# Shaping a nanobody against a MarR family regulator

The target is a bacterial DNA-binding transcriptional regulator of the MarR family. Its site combines hydrophobic helical patches, an acidic loop and a charged C-terminal helix.

Target sequence: MNESHKGPIFTDIVLEVFKLGGLLVSEGDQMGAEFGITSARWKILGALALSDEPQTVPQIARSMGLTRQAVQRLVDAMHDDALLLFSENPGHKRAKWINLSERGKTVFSKLSEKQSGWAAQCSEGISATELETALSVLKRIARAIDH

Starting nanobody: QVQLQESGGGLVQAGGSLRLSCAASGGKHIIHIMAWFRQAPGKAREFAAGISRGGKRIDYEDSVKGRFTISRDNAKNTMYLQMNSLKPEDTAVYYCAAIVYLFDSRLRLPAAYDYWGKGTQVTVSS

Predicted starting complex, target first:
Amino acid sequence: MNESHKGPIFTDIVLEVFKLGGLLVSEGDQMGAEFGITSARWKILGALALSDEPQTVPQIARSMGLTRQAVQRLVDAMHDDALLLFSENPGHKRAKWINLSERGKTVFSKLSEKQSGWAAQCSEGISATELETALSVLKRIARAIDH
Amino acid sequence: QVQLQESGGGLVQAGGSLRLSCAASGGKHIIHIMAWFRQAPGKAREFAAGISRGGKRIDYEDSVKGRFTISRDNAKNTMYLQMNSLKPEDTAVYYCAAIVYLFDSRLRLPAAYDYWGKGTQVTVSS
């Protein structure tokens, strides 16, 4: 075990995550273009579609690691585009419940089909073990830096 | 940081029942998925049961289906596993696990889980 090399390798991983993030935004924007959905809107659709319960803006932001301001802007625009529904939150007067509309559910379903094919292609030649290790390491890093 | 504390393990005769609990504390995150994994001596850790926050997504490993019931009480931040008709092959350390980030909702994949408990021993004698 060579402890003196972990710092530089960790730094390389961080740089790769930043580069990959940009590439994934571009890929998501291209895949979503025919539905009028950017990568940012797609993330909001996913957060709501995968939840069993309605969510508020602060809850979505915490779950996705995004700022409340960024999520609020996206949610407002998506509501204007009929992708989301708002309802009253009697337990919290300043935070409305946010749900997918029927159009939002349909768009997410179509995007999920497209993403599934894309993921199969992108993962060609990468073993399941390698993918699981990468996922585990990234989650450990995220946990270490999450306040 | 989320902390997960299991309880309710112990020794029970075949055919008996146990109820495991997992209390979550210390975190500011919403816990979207909670699950039980188990590890028998000399074997890999395996998925046993998982449940989404709203209870609409529930999954069981085939060998426990019909005998184990997973539930959660979100007000208490606690998940339960009711284990009935226990068999010697259910002997294992049972681990509580949680997903707090929304990007991976696959219940059976251990790598998808963000936090893990220390485990509680369940021993089923013949």

At the outset, the binder's CDR2 meets the loop at target Asp52 and Glu53, while CDR3 reaches from target Met64 to Lys139 and Arg143. Numbering is sequential along each chain, not by an antibody scheme. All structures and effects here are computed predictions, and real binding may differ.

Each variant edits the reference, meaning the best binder so far.

## 1. Positions 104 and 105

In CDR3, the edits are Asp104 to Ser and Ser105 to Leu. The original residues only graze target Leu135 and Leu50, respectively.

The predicted effect is positive, and this variant becomes the reference. Leu105 packs against target Leu50, Ser104 brushes it, and binder Leu102 gains contact with target Ser51. Pairing two leucines plausibly buries more hydrophobic surface, though either edit could be responsible.

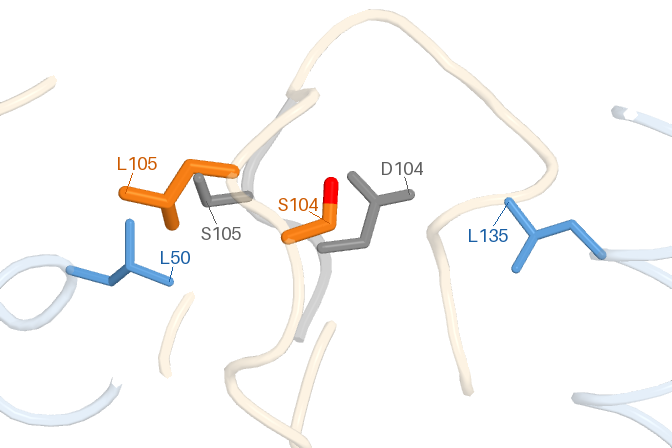
Ser105 to Leu and Asp104 to Ser near target Leu50 and Leu135, with old side chains gray, new ones orange and target residues blue. These views use one predicted model apiece and draw its polar contacts as dashes; the text goes by what most predictions agree on, which may be fewer bonds.

## 2. Positions 53 and 112

Next come Arg53 to His and Ala112 to Arg. Arg53 lies against target Glu53 in a salt bridge, and the Ala112 backbone hydrogen-bonds to target Lys139.

Here the predicted effect is negative, so the reference stands. His53 offers the glutamate only a hydrogen bond, while Arg112 keeps the backbone bond without adding anything. Losing the charge pair is a likely cost, but it is not tested alone.

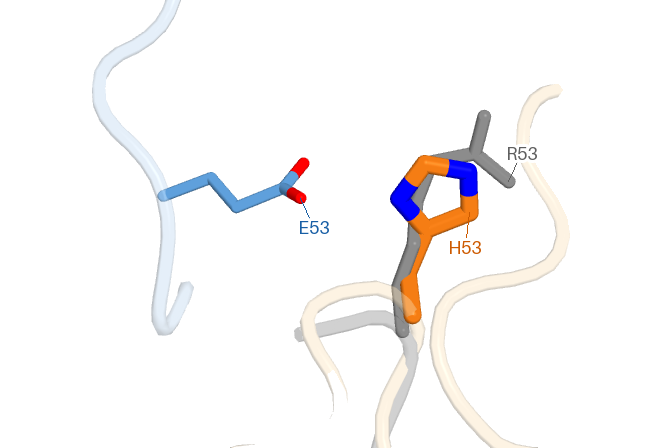
Arg53 to His beside target Glu53.

## 3. Positions 30, 52, 57 and 103

This variant combines Ile30 to Asp, Ser52 to Ile, Arg57 to Lys and Phe103 to Trp. Ile30 rests on target Gln59 and Phe103 on target Met64. Ser52 hydrogen-bonds to target Asp52, and Arg57 to the backbone of target Leu50.

All four are carried forward, as the predicted effect is positive. Asp30 forms a salt bridge with target Arg62, and Trp103 stays on the methionine. Ile52 and Lys57 both pack against target Asp52, with Lys57 also bonding through its backbone. The new charge pair and packing may outweigh several lost hydrogen bonds, including that from binder His32 to target Ser63.

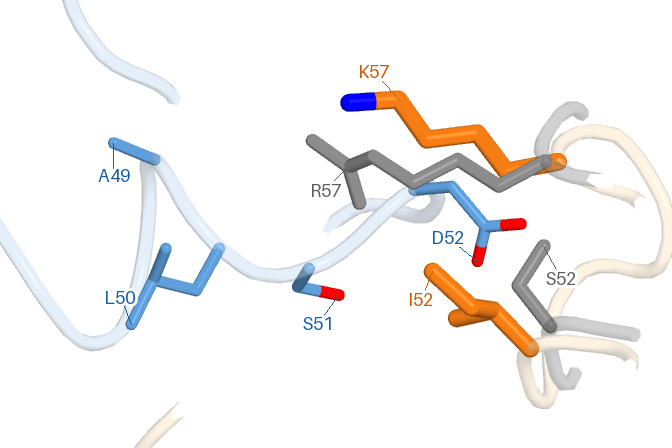
Arg57 to Lys and Ser52 to Ile along target Ala49, Leu50, Ser51 and Asp52.

## 4. Position 52

Ile52 to Val trims one carbon from a side chain lying against target Asp52.

The predicted effect is neutral, and the reference keeps isoleucine. Valine makes the same contact, suggesting the extra carbon matters little, although binder Trp103 loses its packing with target Met64.

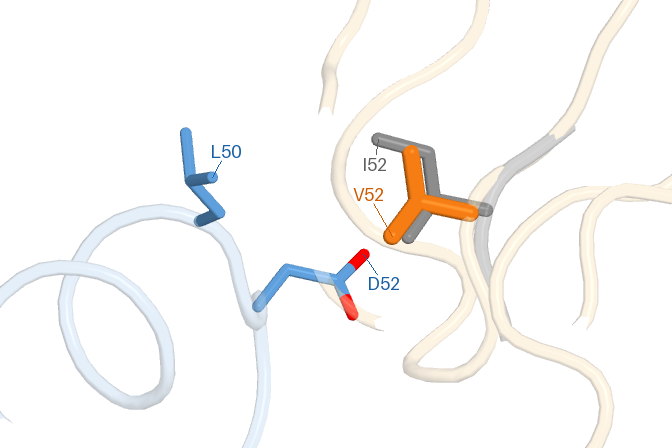
Ile52 to Val near target Leu50 and Asp52.

## 5. Positions 52, 53, 57 and 112

The edits are Ile52 to Leu, Arg53 to Glu, Lys57 to Leu and Ala112 to Asn. In the reference, Ile52 and Lys57 contact target Asp52, Arg53 pairs with target Glu53, and Ala112 bonds to target Lys139.

Together they have a strongly negative predicted effect. The salt bridge disappears, and binder Glu53 instead hydrogen-bonds to target Ser51 and Gln55. Leu57 retains only its backbone bond, while Leu52 and Asn112 preserve the earlier contacts. Removing two positive charges and adding a negative one probably suits the acidic loop poorly.

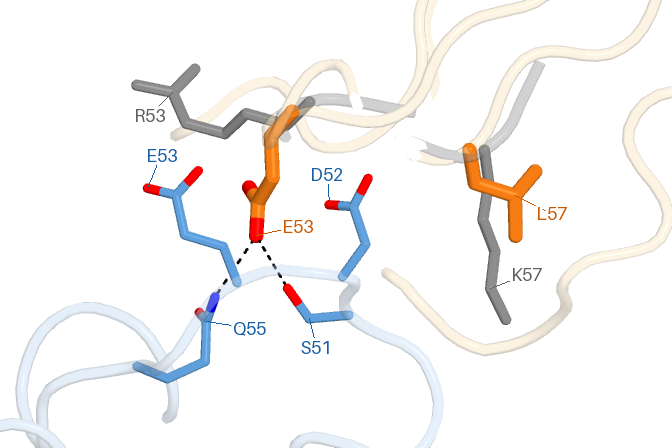
Arg53 to Glu and Lys57 to Leu with target Ser51, Asp52, Glu53 and Gln55.

## 6. Positions 55, 102, 105 and 112

Gly55 to His accompanies Leu102 to Ile, Leu105 to Arg and Ala112 to Tyr. Both leucines cover target Leu50, with Leu102 also on target Ser51. The Gly55 and Ala112 backbones bond to target Asp52 and Lys139, respectively.

The predicted effect is severely negative. The nanobody cannot be placed reliably, so there are no contacts to interpret. A charged arginine on the hydrophobic patch is one suspect among several.

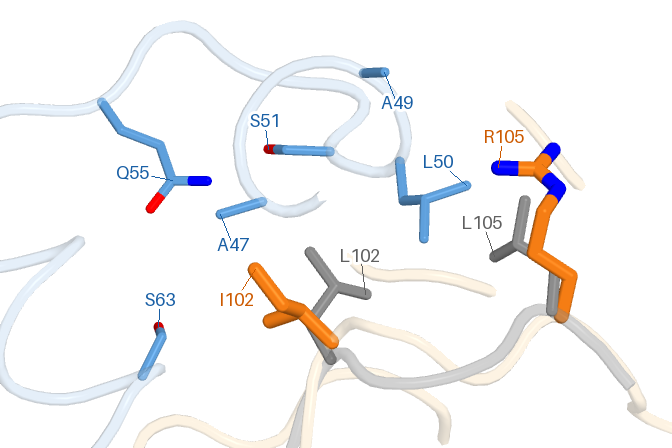
Leu102 to Ile and Leu105 to Arg, shown with target residues including Leu50, Ser51 and Ser63.

## 7. Positions 101 and 112

Tyr101 to Asn is paired with Ala112 to Tyr. Tyr101 lightly touches target Arg62, Ser63 and Asp146, and Ala112 has its backbone bond to target Lys139.

A large negative effect is predicted. Asn101 finds no stable contact, whereas Tyr112 keeps the bond and reaches target Leu135. Binder Lys57, Leu102 and Leu109 each lose an interaction, hinting that removing one ring and adding another shifts the wider interface.

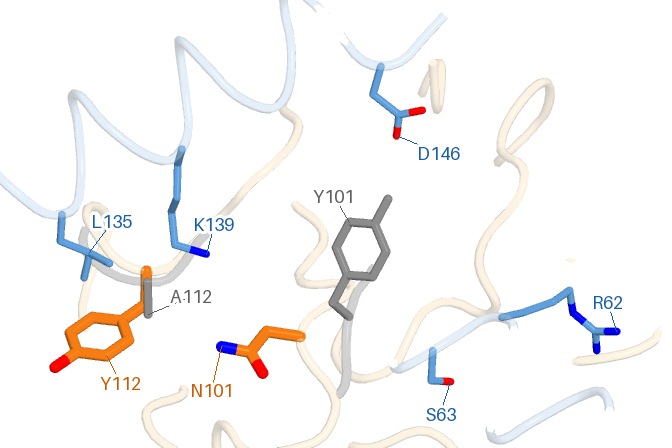
Ala112 to Tyr and Tyr101 to Asn with target Arg62, Ser63, Leu135, Lys139 and Asp146.

## 8. Positions 54 and 55

Gly54 to Ala and Gly55 to Ala add methyl groups to two CDR2 residues whose backbones hydrogen-bond to target Asp52.

The pair's predicted effect is negative. Both bonds vanish, as does the one from the backbone of binder Lys57. Glycine allows backbone angles that alanine disfavors, and the loop may need that freedom to wrap around the aspartate.

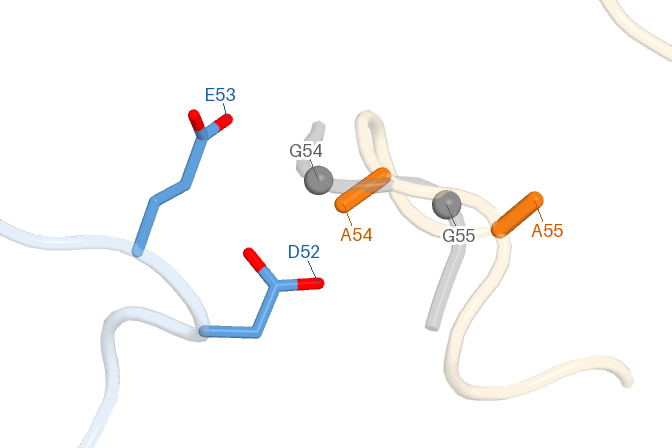
Gly54 to Ala and Gly55 to Ala beside target Asp52 and Glu53.

## 9. Positions 104 and 111

Here the edits are Ser104 to Asn and Ala111 to Pro. Ser104 skims target Leu50, and Ala111 sits against target Glu132 and Leu135.

The predicted effect comes out negative. Asn104 has no persistent partner, and Pro111 packs much as alanine does. Proline might constrain the loop, but the contacts offer little explanation.

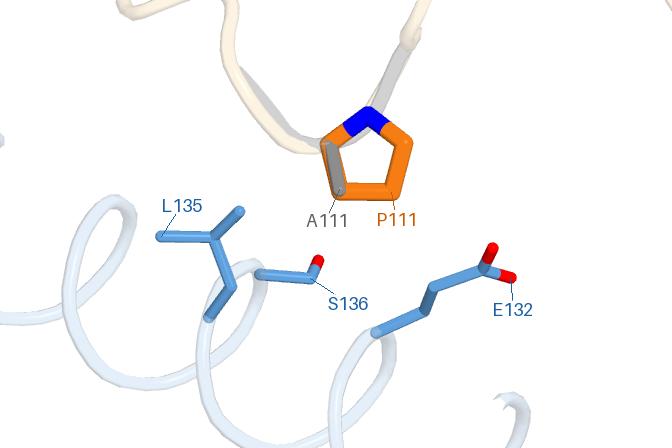
Ala111 to Pro against target Glu132, Leu135 and Ser136.

## 10. Position 114

Asp114 to Gln changes the CDR3 residue that forms a salt bridge with target Lys139.

On its own, this edit has a negative predicted effect. Gln114 lies against the lysine and bonds through its backbone to target Arg143. These neutral contacts apparently cannot replace the charge pair.

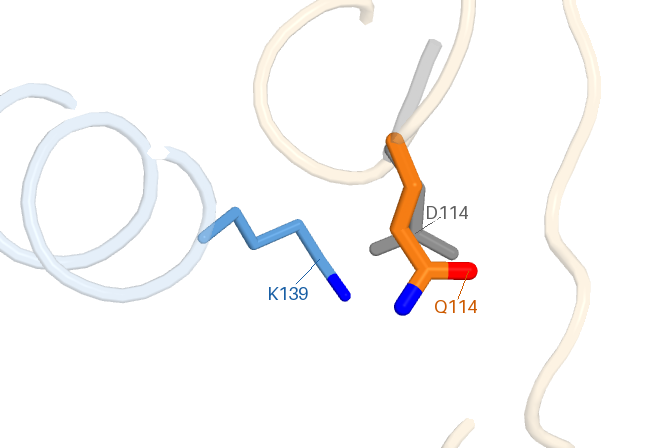
Asp114 to Gln beside target Lys139.

## 11. Positions 54, 102, 104 and 111

This variant carries Gly54 to Asn, Leu102 to Asn, Ser104 to Ile and Ala111 to Pro. Beforehand, Gly54 bonds to target Asp52, Leu102 covers target Leu50 and Ser51, Ser104 grazes target Leu50, and Ala111 meets target Glu132 and Leu135.

Its predicted effect is strongly negative. Asn102 leaves the leucine patch, binder Asp30 loses its salt bridge, and binder Gly55 and Lys56 lose their backbone bonds to target Asp52. Ile104 remains marginal, and extra packing by Asn54, Trp103 and Pro111 seems insufficient to compensate. No single edit can be blamed.

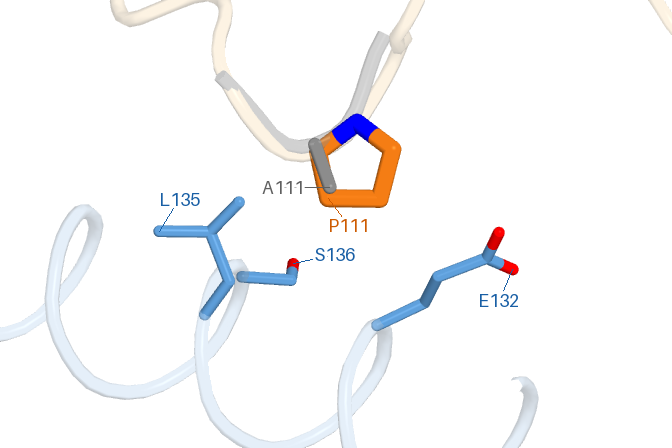
Ala111 to Pro with target Glu132, Leu135 and Ser136.

## 12. Position 56

Lys56 to Tyr replaces a residue that both packs against target Asp52 and bonds to it through the backbone.

A negative effect is predicted. Tyr56 keeps the bond but loses the packing. A flexible, positive side chain probably fits this acidic loop better than a rigid ring.

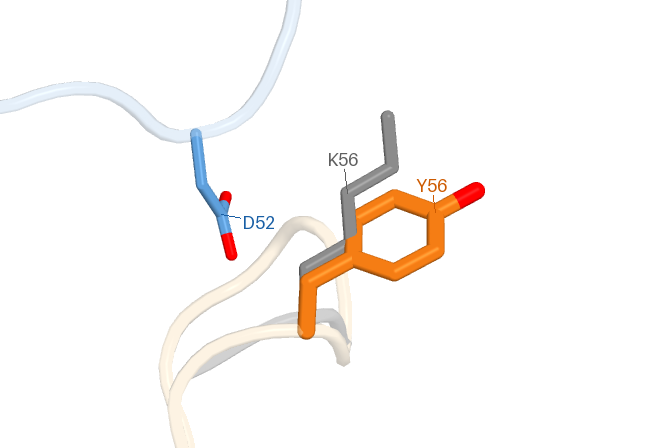
Lys56 to Tyr next to target Asp52.

## 13. Positions 101 and 112

Tyr101 to Phe comes with Ala112 to Phe. The tyrosine brushes target Arg62, Ser63 and Asp146, while the alanine backbone bonds to target Lys139.

For this pair, the predicted effect is negative. Phe101 still grazes target Ser63 and Asp146, and Phe112 retains the bond. Such small contact changes leave open whether the missing hydroxyl or the added bulk matters.

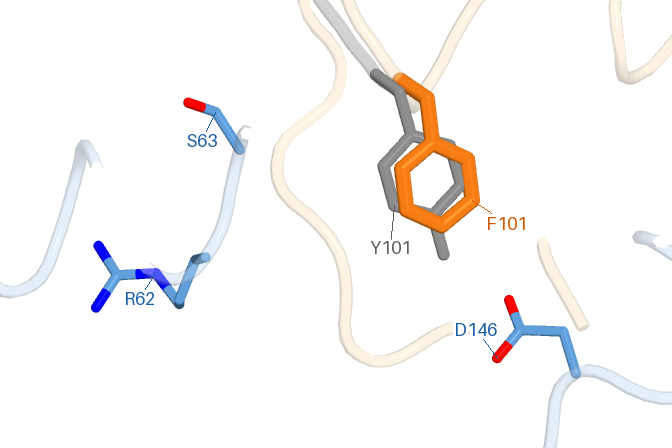
Tyr101 to Phe near target Arg62, Ser63 and Asp146.

## 14. Position 114

Asp114 to Ile puts a branched hydrocarbon in place of the salt-bridge partner of target Lys139.

The predicted effect is negative, and by a wide margin. Ile114 packs against target Lys139 and Arg143, with a backbone bond to the latter. As with glutamine, the charge pair is gone, and a nonpolar group may be even less suited to these basic neighbors.

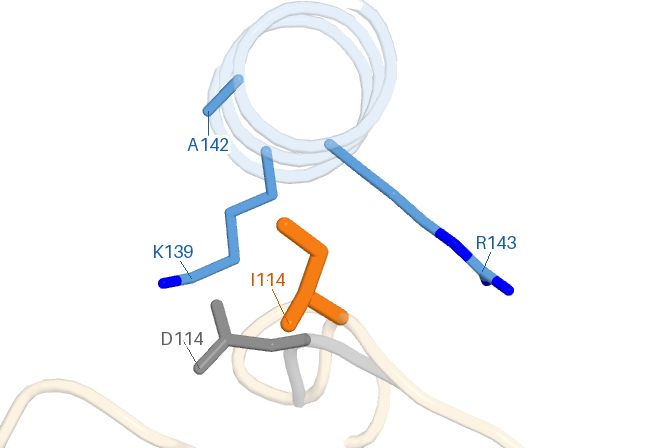
Asp114 to Ile with target Lys139, Ala142 and Arg143.

## 15. Position 32

His32 to Gln alters a CDR1 residue that now makes only glancing contact with target Gln55.

With a positive predicted effect, this variant becomes the reference. Gln32 packs against target Ser63. Elsewhere, Lys57 bonds to the backbone of target Leu50, Tyr101 reaches target Gly65, and Asp114 adds packing with target Lys139. The more flexible glutamine may let the whole binding face settle closer.

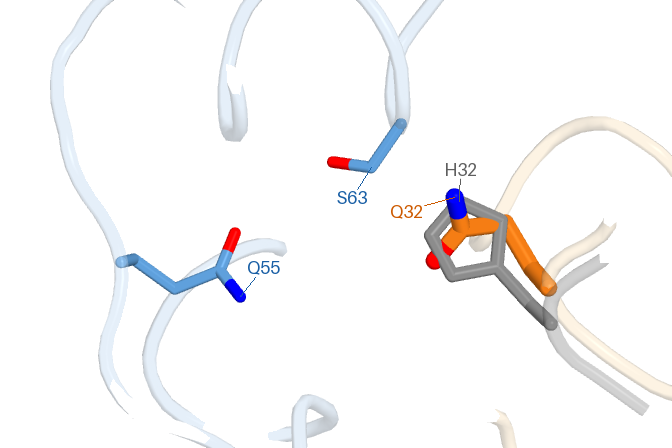
His32 to Gln near target Gln55 and Ser63.

## 16. Positions 30 and 105

Asp30 to Trp is combined with Leu105 to Thr. Asp30 lies against target Arg62 in a salt bridge, and Leu105 covers target Leu50.

The predicted effect is negative, so neither edit is kept. Trp30 spreads over target Gln59 and Arg62 without the charge pair, and Thr105 still contacts the leucine. Both the lost salt bridge and threonine's smaller hydrophobic surface could contribute.

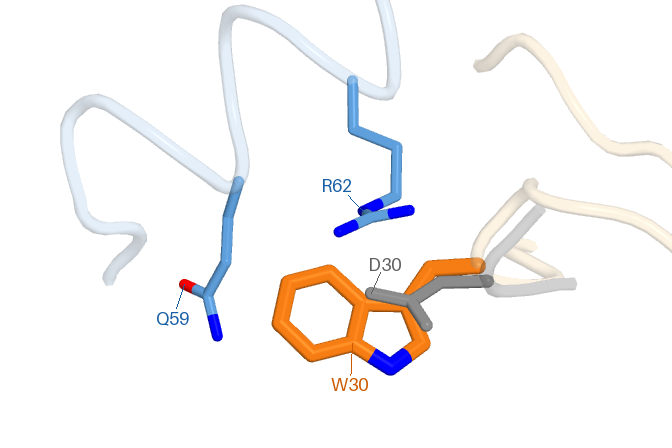
Asp30 to Trp beside target Gln59 and Arg62.

## What this target wants

Variant 15 is the best overall, with a strongly positive predicted effect relative to the start and a confidently modelled interface. It carries Ile30 to Asp, His32 to Gln, Ser52 to Ile, Arg57 to Lys, Phe103 to Trp, Asp104 to Ser and Ser105 to Leu.

Final nanobody: QVQLQESGGGLVQAGGSLRLSCAASGGKHDIQIMAWFRQAPGKAREFAAGIIRGGKKIDYEDSVKGRFTISRDNAKNTMYLQMNSLKPEDTAVYYCAAIVYLWSLRLRLPAAYDYWGKGTQVTVSS

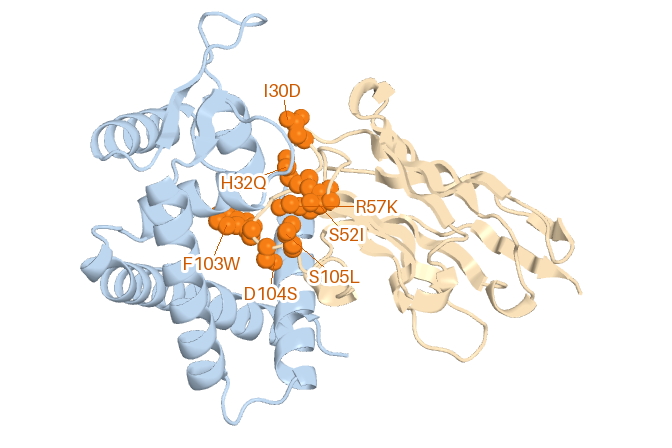
The final complex, with the target pale blue, the binder pale orange and side chains that differ from the start as orange spheres.

The predictions favor complementary charges around a hydrophobic patch. Target Asp52 and Glu53 suit a basic CDR2, with Arg53, Lys56 and Lys57 flanking the backbone bonds of Gly54 and Gly55. Binder position 52 accepts isoleucine or valine. Target Lys139 favors the binder's Asp114, as single edits show, and target Arg62 appears to favor Asp30, though that evidence comes from combined edits.

Gln32 is preferred over histidine beside target Ser63. The best design also places Leu102 and Leu105 on target Leu50, aromatic Tyr101 and Trp103 on target Met64, and small Ala111 and Ala112 along the C-terminal helix, although none of these six is tested alone.

The predictions argue against neutralizing Asp114, stripping positive charge from CDR2 or replacing its glycine pair. More tentatively, they discourage polar replacements for Leu102 and Leu105, proline at binder position 111 and larger side chains at 112.